# Fitting a helical minibinder to a pentatricopeptide repeat protein

Target, a pentatricopeptide repeat-containing protein from Pentapetalae, possibly a single domain: MLKCRTLPNSVTLVSFLSACAHLGMVKDGERLFSMMRERYGIRLIMEHYACMVNLYGRAGSLDEAFDIIVNKMEFEAGPTVWGALLYGCYLHNNVDIGETAATRLFELEPDNEHNFELLIRIYCNAGRSKDVERIRLMMFERGLDL

Starting binder, 66 residues: SKELEEKLRKAEEEMRNIIRMILEILEKGDINAEDLKRLLELLRELSKKAEEARKIIKEIKKEEKQ

The target site is largely helical, with a hydrophobic middle formed by Phe16, Ala19, Cys20, Leu23 and Met25. His22 lies at one edge, while Asp28, Arg31, Met35, Arg39 and Tyr40 form a more polar flank. The binder's first helix runs across these regions, and its second reaches from the middle to a target loop containing Thr6, Leu7 and Pro8.

All structures and binding outcomes here are computed, with none measured experimentally. Each candidate is made from the working design, the best so far, and its swaps carry forward only if it improves on that design.

## The polar flank

How does the candidate with L26R and L43M compare with the starting design in predicted affinity?

Prediction: It falls far short. Binder Leu26, in the first helix, rests against target Met35 and Tyr40, while binder Leu43, in the second, meets target Pro8 and Thr12. The candidate cannot be placed reliably, so its new contacts are unknown. A charge at position 26 may suit that nonpolar contact poorly, though either swap could be responsible.

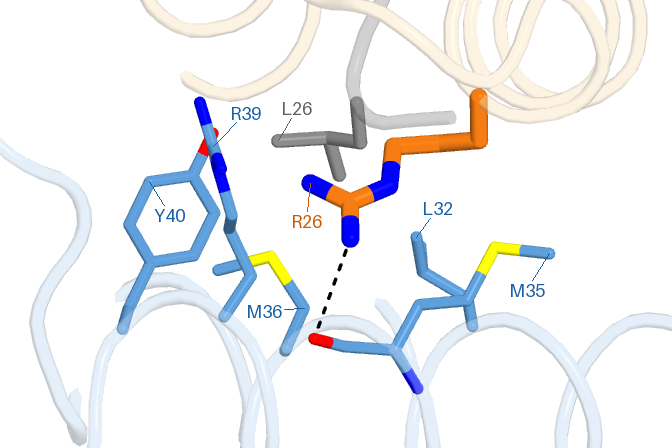
L26R beside target Met35, Arg39 and Tyr40, with the old side chain gray, the new one orange and target residues blue. The close-ups each come from a single predicted structure, whose polar contacts are dashed; only those that persist from model to model count as bonds in the text.

Would E12N with E27L be expected to raise or lower binding?

Prediction: Lower it, most likely by a lot. In the first helix, Asn12 keeps the hydrogen bond that Glu12 makes to target His22. Binder Leu27 still meets target Met35 but loses Glu27's salt bridge to target Arg31 and backbone hydrogen bond to Arg39. Binder Met15 also parts from target Ala19. The missing charge pair is a plausible cause.

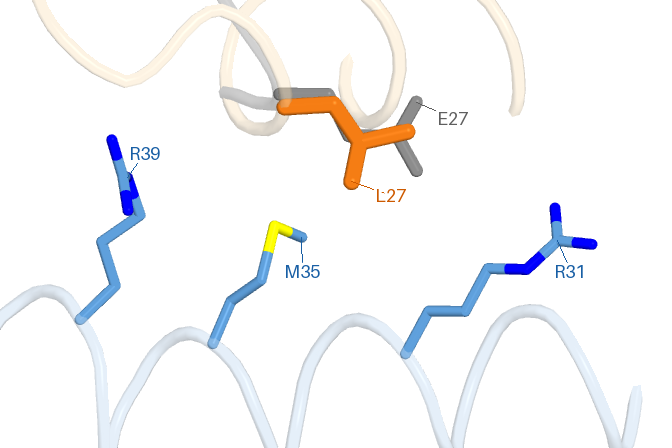
E27L with target Arg31, Met35 and Arg39.

Is the binder predicted to bind better with L26K and G29F?

Prediction: No, much worse. Lysine replaces the leucine that lies against target Met35 and Tyr40, and phenylalanine replaces a loop glycine that only grazes target Arg39. No dependable bound arrangement emerges. Positive charge near that arginine could be unfavorable, as could the loss of glycine's backbone freedom.

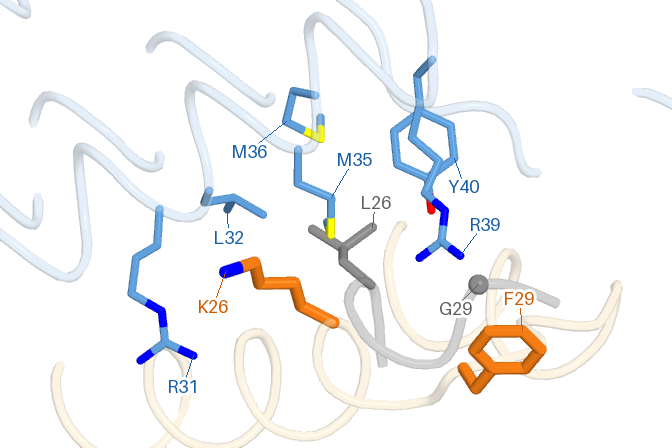
L26K and G29F with target Arg31, Met35, Arg39 and Tyr40.

## The target loop

Should we expect K7R with L36W to boost binding?

Prediction: Yes, a boost is likely, and this becomes the working design. Binder position 7, in the first helix, has no lasting target contact with either residue. In the second helix, Leu36 meets target Thr6 and Leu7, and Trp36 extends this to Pro8. A broad aromatic ring may cover the loop better, although the two swaps are not tested separately.

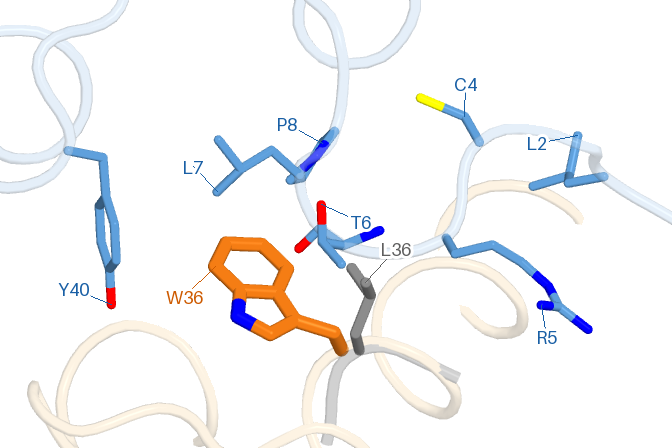
L36W with target Thr6, Leu7, Pro8 and neighboring residues.

## Along the first helix

How does the candidate with L26I and L46V compare with the working design in predicted affinity?

Prediction: It falls far below it. Binder Ile26 stays against target Met35 and Tyr40 but lacks leucine's backbone hydrogen bond to Arg39. In the second helix, Leu46 covers target Phe16 and Ala19, whereas Val46 just brushes Ala19. Binder Leu43 gains contact with target Phe16 without rescuing the candidate. Both swaps remain hydrophobic, which suggests that shape and reach matter too.

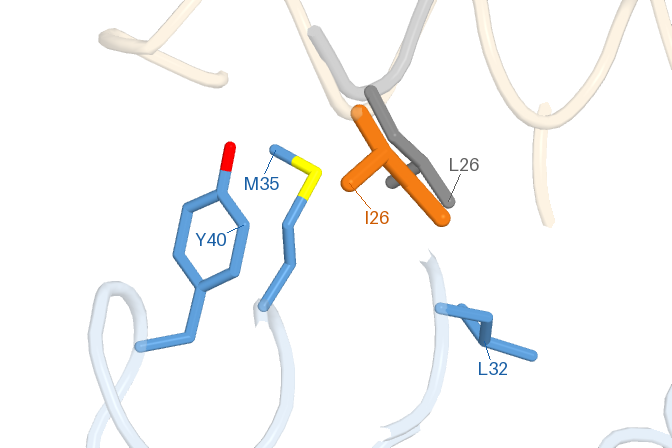
L26I with target Leu32, Met35 and Tyr40.

Would E12M with R44E be expected to raise or lower binding?

Prediction: Lower it sharply, most likely. Binder Met12 still touches target Leu23 but loses the hydrogen bond to His22. Position 44, in the second helix, stays off the target. Binder Ile19 and Leu23 also leave target Phe16, and binder Leu26 loses its backbone bond to target Arg39. A polar partner for the histidine may matter, though the charge reversal could act indirectly.

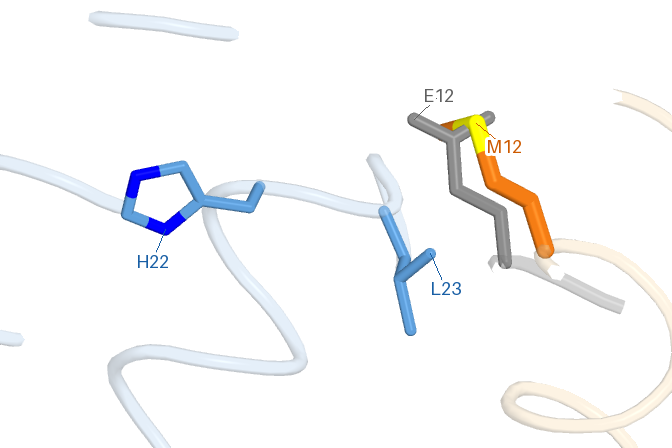
E12M with target His22 and Leu23.

Does the modelled binder bind better with R16K and L39V?

Prediction: No, about the same, so neither swap is kept. In the first helix, Lys16 lies against target Leu23 and Met25 as arginine does, presumably because both have a long aliphatic stem. In the second, valine retains only a trace of Leu39's contact with target Pro8, while binder Leu43 reaches target Phe16.

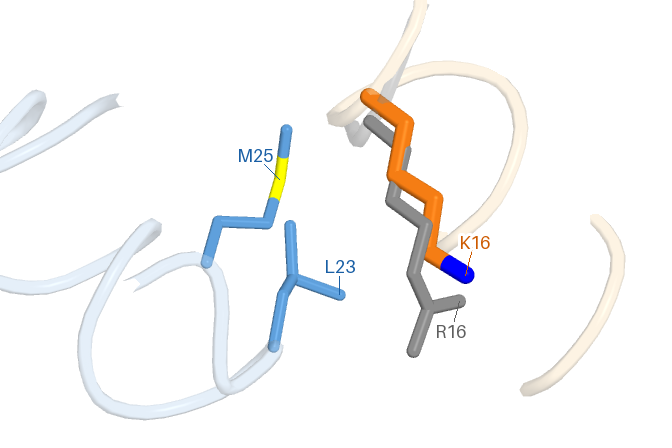
R16K with target Leu23 and Met25.

Should we expect E27F with R44M to boost binding?

Prediction: No, expect a steep decline. Binder Phe27 leans on target Arg31 and Met35, but the salt bridge and the backbone bond to target Arg39 are gone. Binder position 44 again stays clear of the target. Both candidates with a hydrophobic residue at 27 fare badly, suggesting that nonpolar contact cannot replace glutamate's charge.

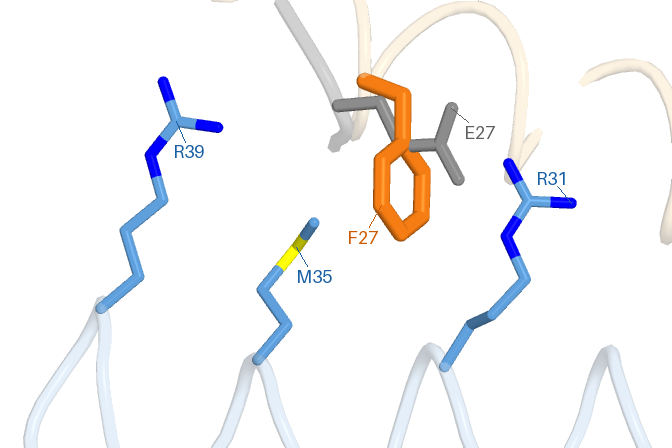
E27F with target Arg31, Met35 and Arg39.

## The hydrophobic middle and its borders

How does predicted affinity with L46A and S47V compare with that of the working design?

Prediction: It is far lower. In the second helix, Ala46 no longer reaches target Phe16 or Ala19, and Val47 loses serine's faint touch on target Ser15. Binder Ile19 and Leu23 leave target Phe16 as binder Leu43 meets it, and Ile19 also loses target Cys20. Together with the earlier valine, this suggests that a short side chain at 46 underfills the hydrophobic cluster.

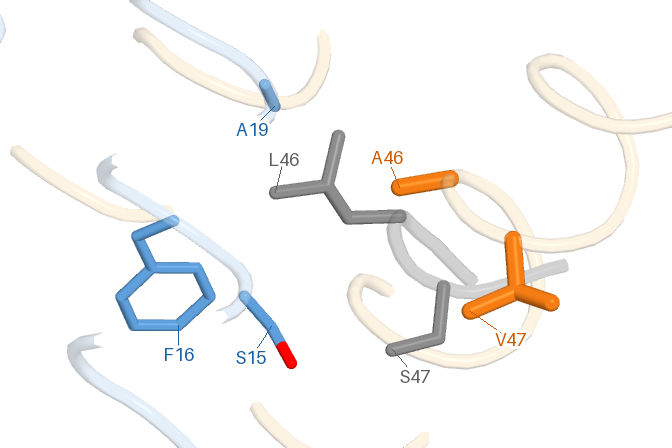
L46A and S47V with target Ser15, Phe16 and Ala19.

Would W36Y with L40Y be expected to raise or lower binding?

Prediction: Neither; binding is likely about unchanged, and the working design stands. Binder Tyr36 meets target Arg5 and Thr6, where tryptophan covers Thr6, Leu7 and Pro8. Binder position 40, a helical turn along, makes no persistent contact before or after. The loop seems to accept another aromatic ring in a somewhat different place.

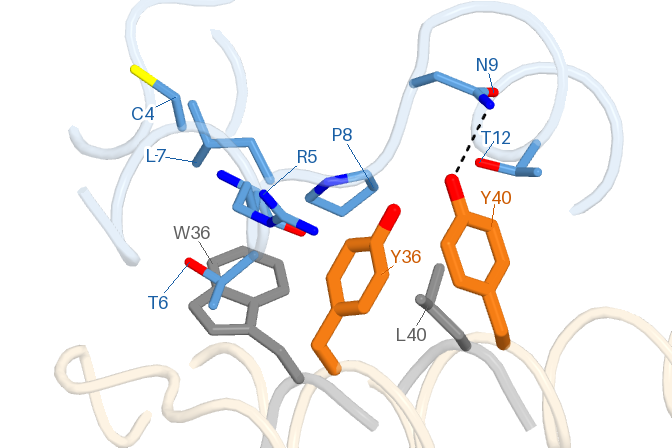
W36Y and L40Y with target Arg5, Thr6, Leu7 and Pro8.

Is the binder predicted to bind better with I19Q and W36L?

Prediction: No, far worse. Binder Ile19, in the first helix, nestles among target Phe16, Ala19, Cys20 and Met25, and binder Trp36 covers the target loop. The candidate has no trustworthy placement. Since the starting design docks with Leu36, burying a polar amide at 19 is the likelier difficulty, though both swaps may contribute.

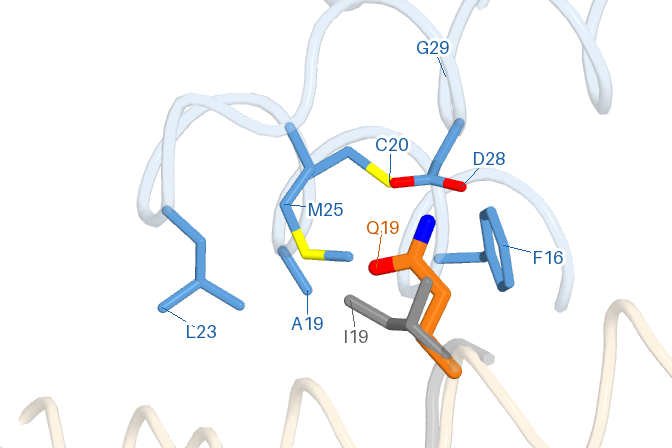
I19Q, laid onto the earlier design's pose, with target Phe16, Ala19, Cys20 and Met25.

Should we expect K28R with I31M to boost binding?

Prediction: No, expect little change, and neither swap carries forward. At the end of the first helix, Arg28 skims target Arg39 just as lysine does. In the binder's loop, Met31 takes over isoleucine's contact with target Tyr40, so either nonpolar side chain seems to serve. Binder Leu43 again gains target Phe16 with no evident benefit.

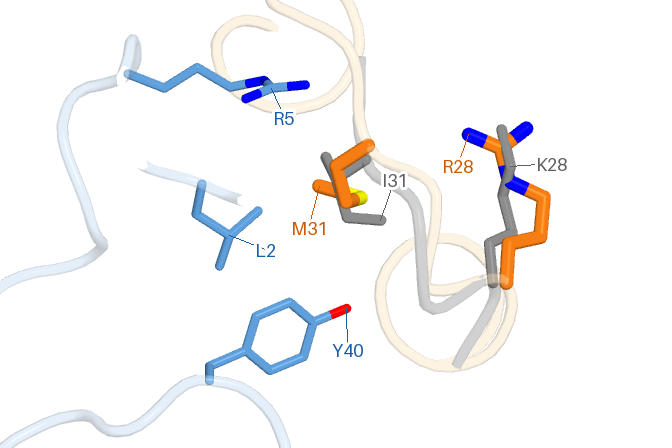
I31M and K28R with target Leu2, Arg5 and Tyr40.

How does the candidate with W36V and E59M compare with the working design in predicted affinity?

Prediction: It falls short. Binder Val36 only grazes target Leu7, where tryptophan spans Thr6 to Pro8. Position 59, late in the second helix, has no regular target contact in either form. The result fits a preference for a large ring at 36, although an indirect effect of E59M remains possible.

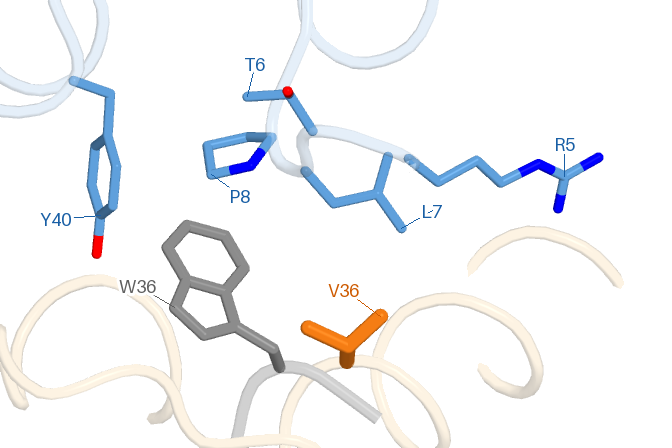
W36V with target Thr6, Leu7 and Pro8.

Would L23F with L40I be expected to raise or lower binding?

Prediction: Lower it, most likely. In the first helix, Phe23 keeps leucine's contacts with target Phe16, Asp28, Arg31 and Leu32 and adds Met35, while binder Ile40 brushes target Thr6. However, binder Arg16 loses target Met25, and binder Ile19 loses target Ala19 and Cys20. The larger ring may gain its extra contact by displacing its neighbors.

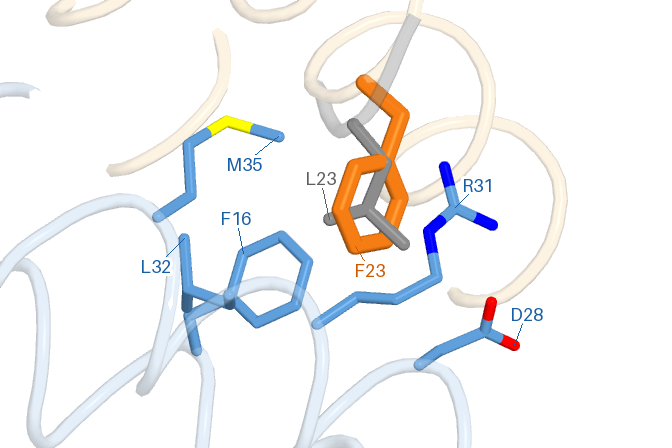
L23F with target Phe16, Asp28, Arg31, Leu32 and Met35.

Does the modelled binder bind better with I19L and I57L?

Prediction: No, worse. Binder Leu19 keeps target Ala19 and Met25 but gives up Phe16 and Cys20. Binder Leu23 and Leu46 also leave target Phe16, the latter losing Ala19 too. In the second helix, position 57 loses a glancing contact with target His22. Leucine and isoleucine are the same size, so branching may govern the fit at 19.

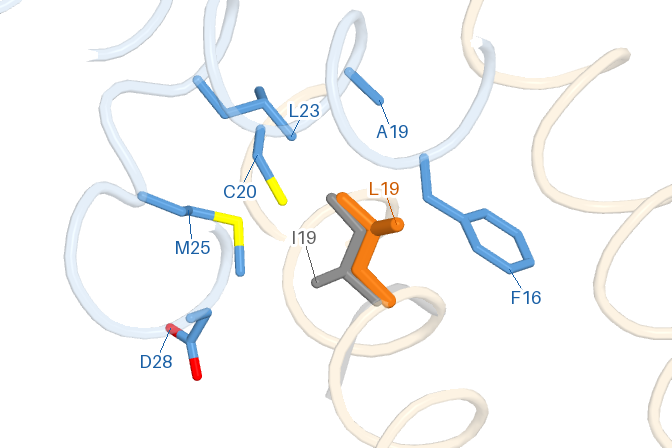
I19L with target Phe16, Ala19, Cys20 and Met25.

Should we expect L39V with A50L to boost binding?

Prediction: Yes, a gain is likely, and this becomes the working design. In the second helix, Ala50 has no sustained target contact, whereas Leu50 reaches target Ser18, Ala19 and His22. Binder Val39 loosens its contact with target Pro8, and binder Leu43 gains target Phe16. Both changes also appear in the neutral R16K and L39V candidate, so the surface covered by Leu50 is a plausible explanation, though A50L is never tried alone.

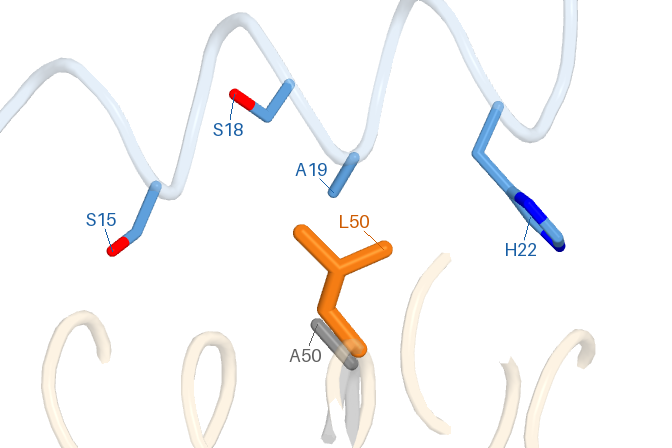
A50L with target Ser15, Ser18, Ala19 and His22.

## The whole interface

The best design overall carries K7R, L36W, L39V and A50L. It is predicted to bind far better than the start, and its interface is modelled with confidence.

Final binder: SKELEERLRKAEEEMRNIIRMILEILEKGDINAEDWKRVLELLRELSKKLEEARKIIKEIKKEEKQ

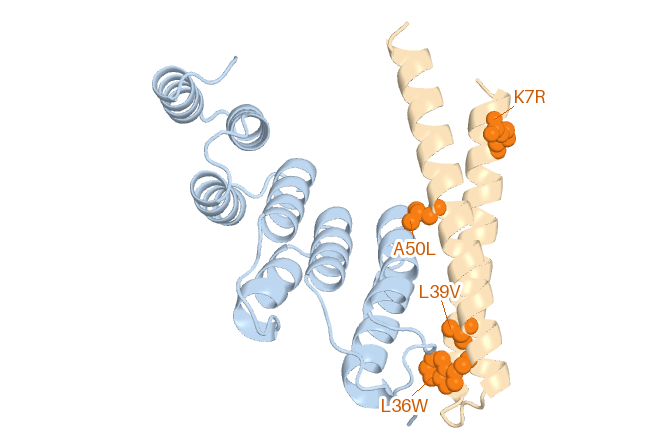
The final complex, with the target pale blue, the binder pale orange and the side chains that differ from the start as orange spheres.

The predictions favor a closely fitted hydrophobic center, with binder Ile19, Leu23 and Leu46 around target Phe16, and binder Leu26 against target Met35 and Tyr40. They also favor extending that surface, with an aromatic residue at binder position 36 over the target loop and leucine at 50 beside target Ser18, Ala19 and His22. At the edges, the favored designs keep binder Glu27 paired with target Arg31 and a hydrogen-bonding side chain at binder position 12 for target His22.

Because the swaps come in pairs, these preferences are inferences. Conservative changes at binder positions 16, 28, 31 and 39 appear tolerated. The predictions argue against positive charge at 26, a polar residue at 19, hydrophobic replacements at 12 or 27, short side chains at 36 or 46, extra bulk at 23, and altered branching at 19 or 26.